A minibinder against the DNA polymerase III epsilon subunit

A largely nonpolar surface with exposed backbone poses a double chemical problem: a partner must cover the hydrocarbon closely while satisfying the peptide groups it takes away from water. The DNA polymerase III epsilon subunit of Sulfuricurvum sp., possibly represented here by a single domain, offered such a site, a short strand flanked by helices. All structures and binding effects came from computation, and none was measured.

Target sequence: MQVNEINPHITELTGIKASDTKDAPALKEVLIKFKLFLGDAIFVAHDVKFDYSFISKSLQKIGFAPLLNRSLCSLALAERTITSYRYALSYLNDTLHLNPNPRHHRAMSDVVTTYGLFLLSLKNIPNEVKTVEDLIKFSKEAPRHKRPKFDPLLELKEEEKD

Starting binder sequence: QEKNVSLKEFIEIVEAAKKGKKLKKPKVRVVIVAMDPDGHFAFAASDGTLLEISKNGEVVVVPASEAAKSQ

Here is the predicted structure of the unmutated complex.
Amino acid sequence: MQVNEINPHITELTGIKASDTKDAPALKEVLIKFKLFLGDAIFVAHDVKFDYSFISKSLQKIGFAPLLNRSLCSLALAERTITSYRYALSYLNDTLHLNPNPRHHRAMSDVVTTYGLFLLSLKNIPNEVKTVEDLIKFSKEAPRHKRPKFDPLLELKEEEKD
Amino acid sequence: QEKNVSLKEFIEIVEAAKKGKKLKKPKVRVVIVAMDPDGHFAFAASDGTLLEISKNGEVVVVPASEAAKSQ
Repeated sequence: MQVNEINPHITELTGIKASDTKDAPALKEVLIKFKLFLGDAIFVAHDVKFDYSFISKSLQKIGFAPLLNRSLCSLALAERTITSYRYALSYLNDTLHLNPNPRHHRAMSDVVTTYGLFLLSLKNIPNEVKTVEDLIKFSKEAPRHKRPKFDPLLELKEEEKD
Repeated sequence: QEKNVSLKEFIEIVEAAKKGKKLKKPKVRVVIVAMDPDGHFAFAASDGTLLEISKNGEVVVVPASEAAKSQ
């Protein structure tokens, strides 16, 4: 492995994964380790309310407080920085070529795609957005781009079937 | 962690892992999260960490060099 300098958080996660329990406790341990890894970081996801709410509620079931992290939705941000017919992650990847080896509905592939999408959106932020707090407000309140009337991918998919 | 980070600095933090840069004491961290129907979680942090945790707790660490090549 070319990257031998492993982040201490990765080492801790790997050591904890070595647990041999076969029961639902594995998910509990995963959530605890994720919460420690997350810390006070800004939580980013595509349609973020789903992932944020799921993880926050899952942590509460095992005795933690709800998440208080700031969040940014890459879907909402894309709607305000990129003109597209659809904003589903797989569609955006297909049209914007964010991840050349996509595995649809696979978490690792989706994270890589979302990261690329997020970076692309950040290149298209208006000048009046000066801070992270402005960006969060922009992602919720700014007008969305008008959607085209035609789906360029549908036309291409019909040709491929032929 | 400072709440009112400039957008310019924020973009530099988010770009750091893709550019192979290590930032000293970044004012904010970003964690990108995805879940799939099979119960896997994956995370990419602004410090270059990329990992997947399966439903059964198995952790797979993806080297930053492989993540960079996919982009």

The binder's first strand paired with target Ile42 and Val44. Its N-terminal loop and first helix lay against target Tyr115, Phe118, Leu122 and Val132, while its sheet reached target Phe34, Phe37 and Val111. Each set of mutations was made in the binder and compared with the working design, the best one up to that point.

1. K3L+I32F+F43M was predicted to bind more tightly than the starting binder and became the working design. Binder Lys3 had offered only a backbone hydrogen bond to target Arg70, whereas leucine packed against target Ile42, Arg70, Val132 and Glu133. Binder Phe32 added target Phe118 to the isoleucine's contacts, and the flexible Met43 reached target Phe37 as well as Phe34. Broader nonpolar coverage probably helped, although the three contributions could not be separated.

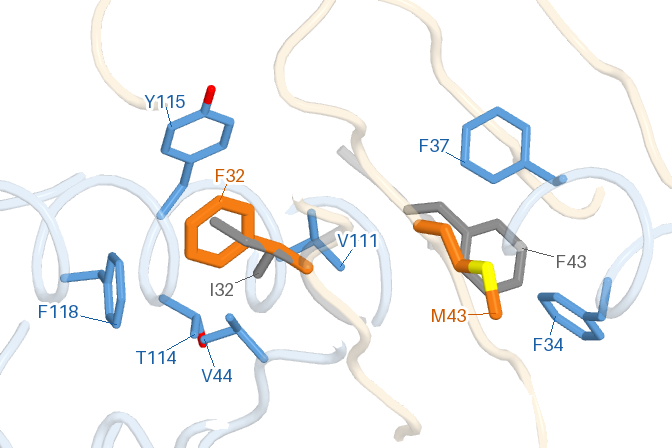
I32F and F43M near target Phe34, Phe37, Val44 and Phe118, with old side chains in gray, new ones in orange and target residues in blue. Only one of the repeated predictions is pictured each time, with dashes for its possible hydrogen bonds; the text counts only contacts that most of the models share.

2. V14L+A44I+L51M left predicted binding about the same, and the working design stood. Binder Ile44 extended beyond the alanine's contact with target Tyr115 to Val111 and Val112. Binder Leu14, however, lost the valine's contact with target Leu122, and Met51 simply replaced leucine against target Phe37. A gain and a loss may have cancelled.

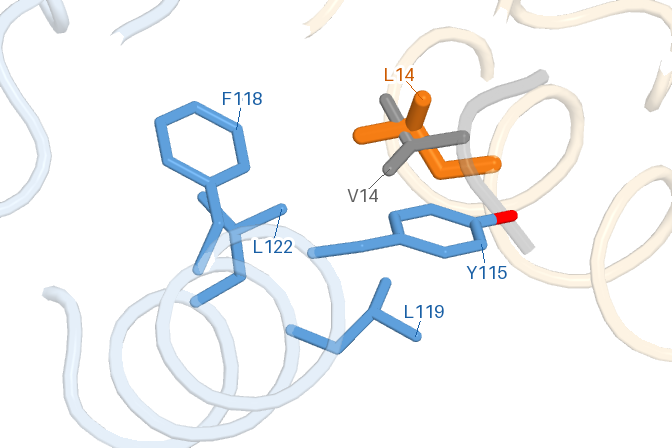
V14L beside target Tyr115, Phe118, Leu119 and Leu122.

3. K18R+V31A+S46L underperformed in silico and was dropped. Binder Val31 had packed against target Phe37, Leu38 and Ala41; alanine preserved the backbone pairing but reached none of them, the likeliest source of the loss. Binder Arg18 gained contact with target Tyr115 and Leu119, while Leu46 found no lasting partner.

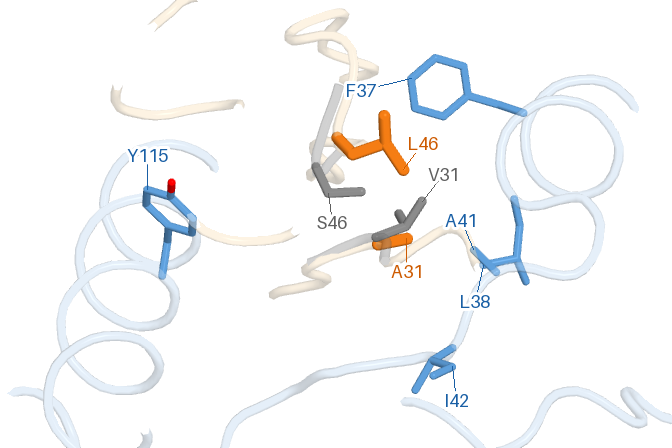
V31A and S46L with target Phe37, Leu38, Ala41 and Tyr115.

4. With F10L+T49I+L51M the modelled interface deteriorated, so the working design was retained. The ring of binder Phe10 had spanned target Leu72, Phe118, Leu122, Val132 and Leu135, but leucine touched only Val132. Binder positions 49 and 51 both stayed against target Phe37, which pointed to an underfilled pocket at position 10 as the probable cause.

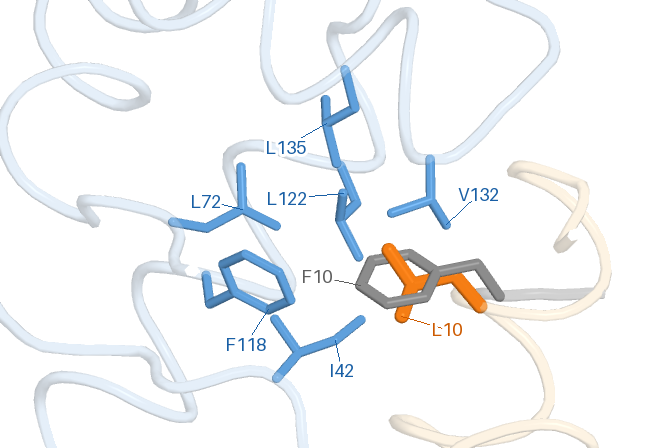
F10L among target Leu72, Phe118, Leu122, Val132 and Leu135.

5. The predicted effect of E2Q+E52S+G57N was neutral, and it was not adopted. Binder position 2 only grazed the target with either side chain, and position 57 made no persistent contact. Shortening binder Glu52 to serine gave up most of its packing on target Met108, suggesting that this contact mattered little.

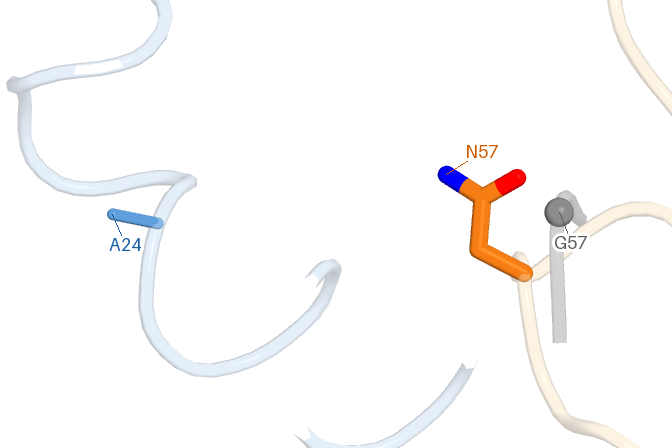
G57N with target Ala24.

6. R29G+A42L+E58Y was predicted to bind much more weakly and was discarded. Binder Arg29 had hydrogen-bonded to the backbone of target Phe37 and Leu38 and packed on Ala41. Glycine kept only the pairing with target Ile42, and its flexibility may also have loosened the strand. Binder Leu42 met the same target residues as alanine, Ala107, Met108 and Val111, possibly crowding them. Binder Tyr58 remained clear of the target.

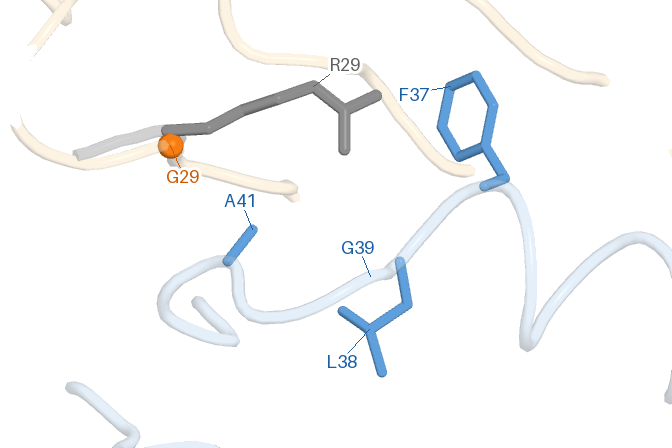
R29G beside target Phe37, Leu38, Gly39 and Ala41.

7. V14I+A17P+D36R performed about as well in silico as the working design, which stayed in place. Binder Arg36 formed a salt bridge with target Asp110 and a hydrogen bond to the backbone of His105. Binder Ile14 lost target Leu122, and Pro17, like alanine, only brushed target Tyr115. The new charge pair may have been offset by desolvation or by proline's strain on the helix.

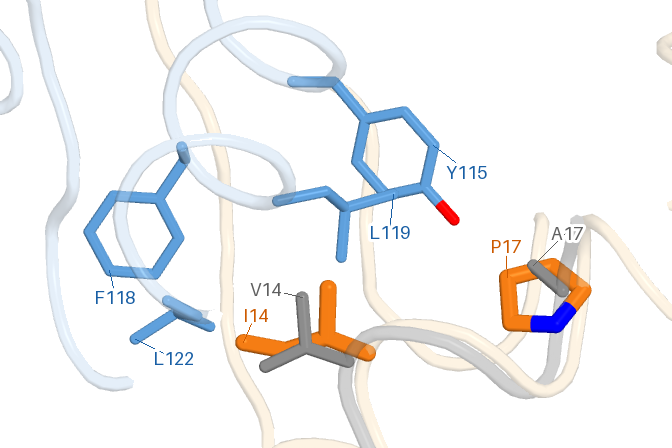
V14I and A17P near target Tyr115, Phe118, Leu119 and Leu122.

8. H40N+A44I+A68L improved the modelled interface and was carried forward as the working design. Binder Ile44 again covered target Val111, Val112 and Tyr115, and Leu68 packed on Val112 and Tyr115 where alanine had made no steady contact. Binder position 40 remained marginal to target Ala107. Since A44I had brought no net gain in design 2, the benefit may have required both nonpolar side chains on this helix face, or the retention of binder Val14.

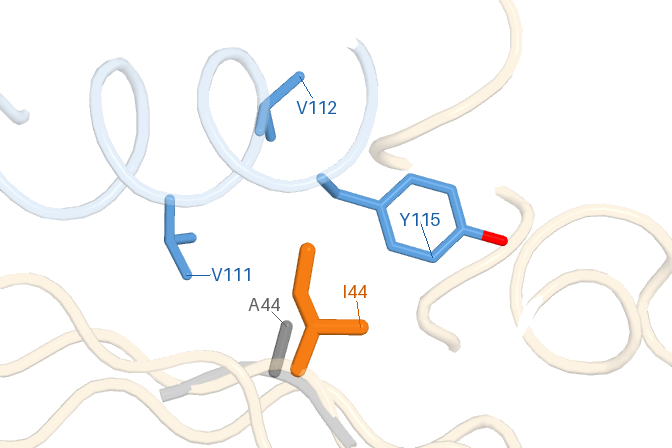
A44I against target Val111, Val112 and Tyr115.

9. For A17L+K18R+V31F the predicted effect was negative, and the mutations were set aside. Binder positions 17 and 18 kept their contacts with target Tyr115. Binder Phe31 reached target Phe34 but left Ala41, while binder Met35, Met43 and Ile44 each lost a partner. The ring may have been too bulky for a site where alanine had seemed too small.

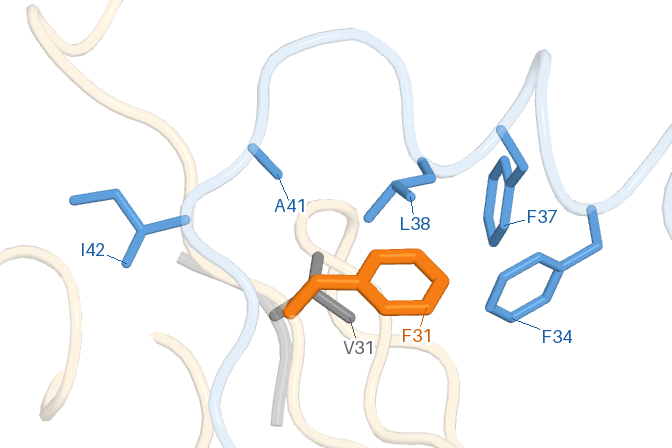
V31F among target Phe34, Phe37, Leu38, Ala41 and Ile42.

10. E2R+V30W+M35R was predicted to bind far worse and was not kept. Binder Trp30 pressed against target Ile42, Val44 and Val132 where valine had made little contact, and the pose shifted, taking binder Leu3 off target Ile42 and Arg70. Binder Arg35 retained only Phe54 of the methionine's target partners, losing Asp51 and Ile55, and Arg2 left target Glu133. Both the wedged indole and a charge on a mostly nonpolar patch were plausible causes.

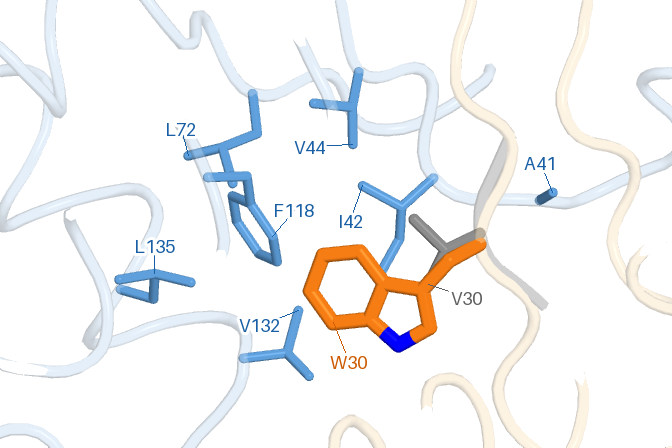
V30W near target Ile42, Val44, Phe118 and Val132.

11. A17L+P37D+G57Y was predicted to bind more weakly, leaving the working design unchanged. Binder Tyr57 packed on target Leu27 and Val30 but lost the glycine's backbone hydrogen bond to target Lys33, and binder Ile53 also left that lysine. Binder Asp37 scarcely reached target Arg106, and Leu17 stayed on target Tyr115. These contacts did not clearly explain the decline.

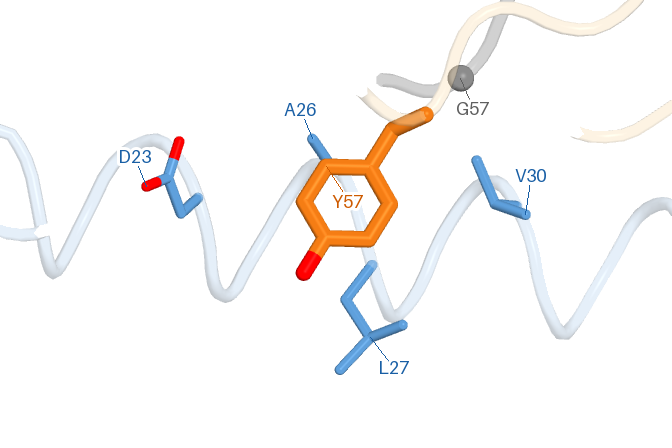
G57Y beside target Asp23, Ala26, Leu27 and Val30.

12. V31A+E52Q+L68R underperformed in silico and went no further. As in design 3, binder Ala31 lost the packing on target Phe37, Leu38 and Ala41. Binder Arg68 abandoned target Val112 and Tyr115, presumably because its charge favored water, while Gln52 stayed on target Met108. Either uncovered patch could have accounted for the result.

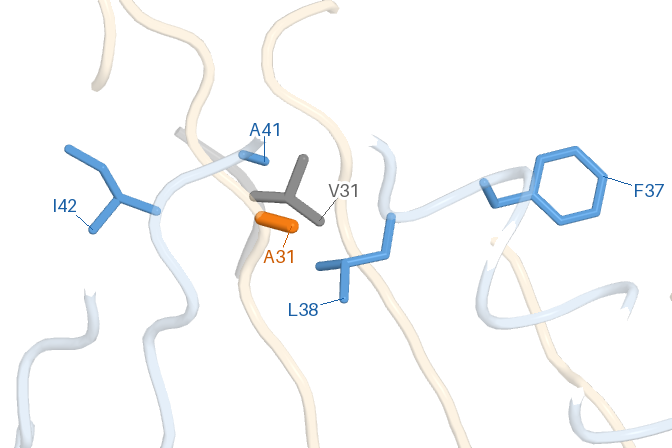
V31A with target Phe37, Leu38, Ala41 and Ile42.

13. F32I+M35I+I44L made no appreciable difference to predicted binding, so the working design remained. Binder Ile32 exchanged target Phe118 for Val111 and Thr114, Ile35 kept the methionine's partners, and Leu44 lost target Val112. These positions appeared to accept alternative nonpolar shapes. The reversal at position 32 also suggested that its aromatic ring was not essential.

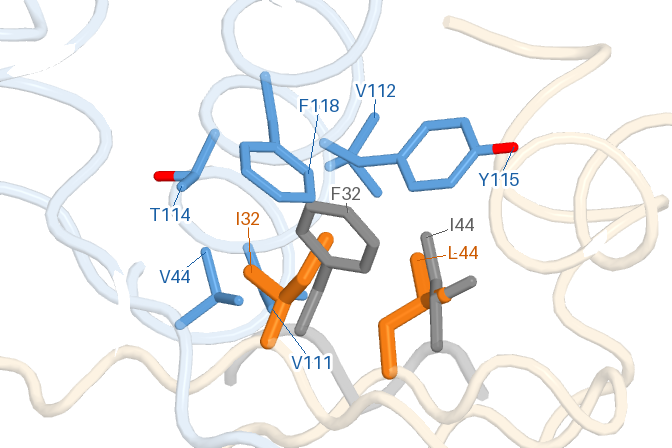
F32I and I44L near target Val44, Val111, Val112, Tyr115 and Phe118.

14. With L3R+L7W+V33M the modelled interface deteriorated sharply, and the design was abandoned. Binder Arg3 lost all of the leucine's contacts, including its backbone bonds to target Glu133. Binder Trp7 still lay on target Ile125 and Val129 but lost Leu135 and the backbone pairing with Lys130. Binder Met33 traded target Phe34 for Ile55. Loosening of the N-terminal segment at two points seemed the main cost.

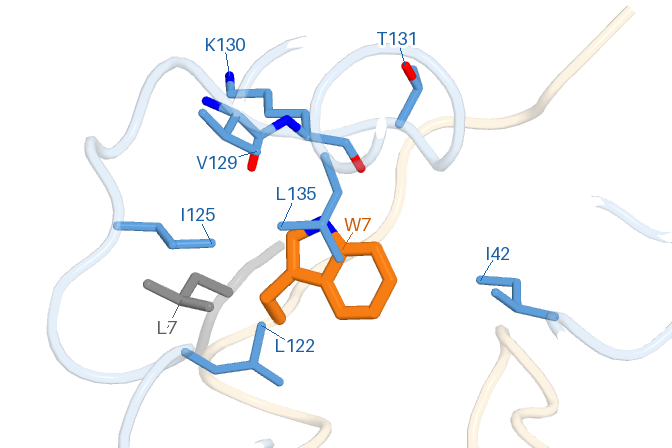
L7W near target Ile125, Val129, Lys130 and Leu135, with the old binder superimposed on the new pose.

15. A42L+M43R+L51Y had a strongly negative predicted effect and was likewise dropped. Binder Leu42 left target Ala107 and Val111 and pointed loosely toward Leu31, Phe54 and Ile55, while binder Arg43 left target Phe34 and Phe37 for Ala107. This exchange of sides suggested a rearranged strand, perhaps because leucine lacked room or arginine was ill suited to the aromatic patch. Binder Tyr51 stayed on target Phe37.

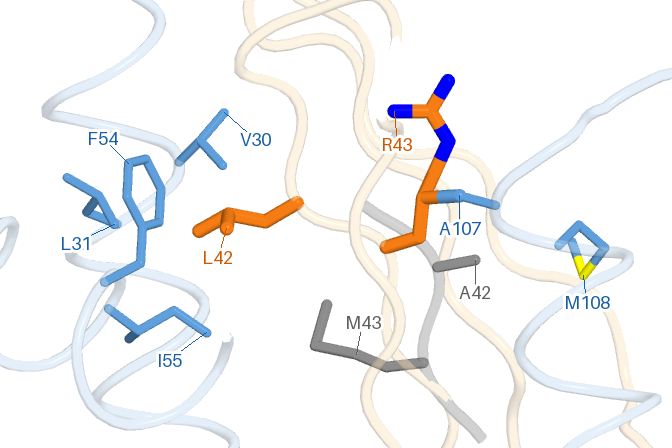
A42L and M43R near target Leu31, Phe54, Ile55 and Ala107, with the old binder superimposed on the new pose.

16. K18A+M35I+L51M was predicted to bind about equally well and did not replace the working design. Binder Ala18 preserved the lysine's packing and backbone hydrogen bond with target Tyr115, so the long side chain seemed dispensable. Binder Ile35 lost target Phe54 but held Asp51 and Ile55, and Met51 again substituted for leucine on target Phe37.

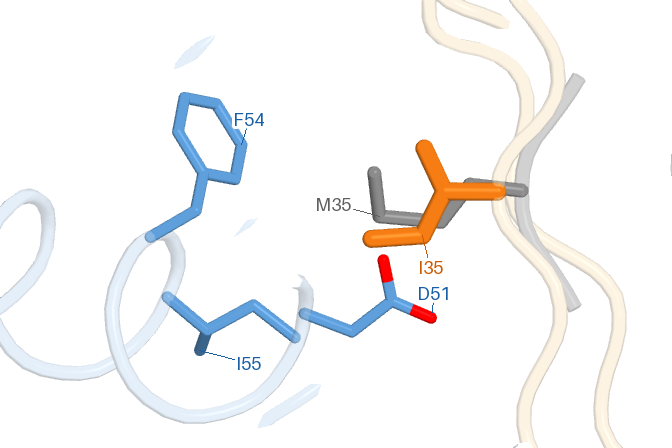
M35I beside target Asp51, Phe54 and Ile55.

The best binder overall was design 8, carrying K3L+I32F+F43M+H40N+A44I+A68L. It was predicted to bind far more tightly than the starting binder, and its interface was modelled with confidence.

Final binder sequence: QELNVSLKEFIEIVEAAKKGKKLKKPKVRVVFVAMDPDGNFAMIASDGTLLEISKNGEVVVVPASEALKSQ

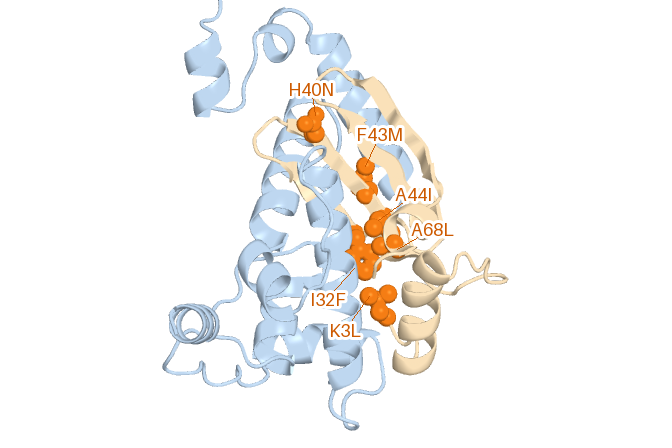
The whole final complex, with the target in pale blue, the binder in pale orange and side chains that differ from the start as orange spheres.

The predictions favored a paired strand surrounded by well-fitted nonpolar side chains, although the role of each position was inferred from grouped mutations. Binder residues 29, 31 and 33 supplied the backbone pairing, with Arg29 also bonding to the backbone of target Phe37 and Leu38 and the medium-sized Val31 packing against them. Binder Leu3, Leu7 and the aromatic Phe10 covered the region around target Val132 and Leu135. Binder Met43 suited target Phe34 and Phe37, and aliphatic side chains at binder positions 44 and 68 suited target Val112 and Tyr115. Binder positions 14, 32, 35 and 51 tolerated some nonpolar exchanges.

The computed results argued against shrinking binder Phe10, Arg29 or Val31, against added bulk at positions 7, 30, 31 or 42, and against arginine at the nonpolar contacts made by positions 3, 35, 43 and 68. Polar changes at the rim brought no evident predicted gain, whereas both advances extended nonpolar coverage while leaving the strand pairing intact.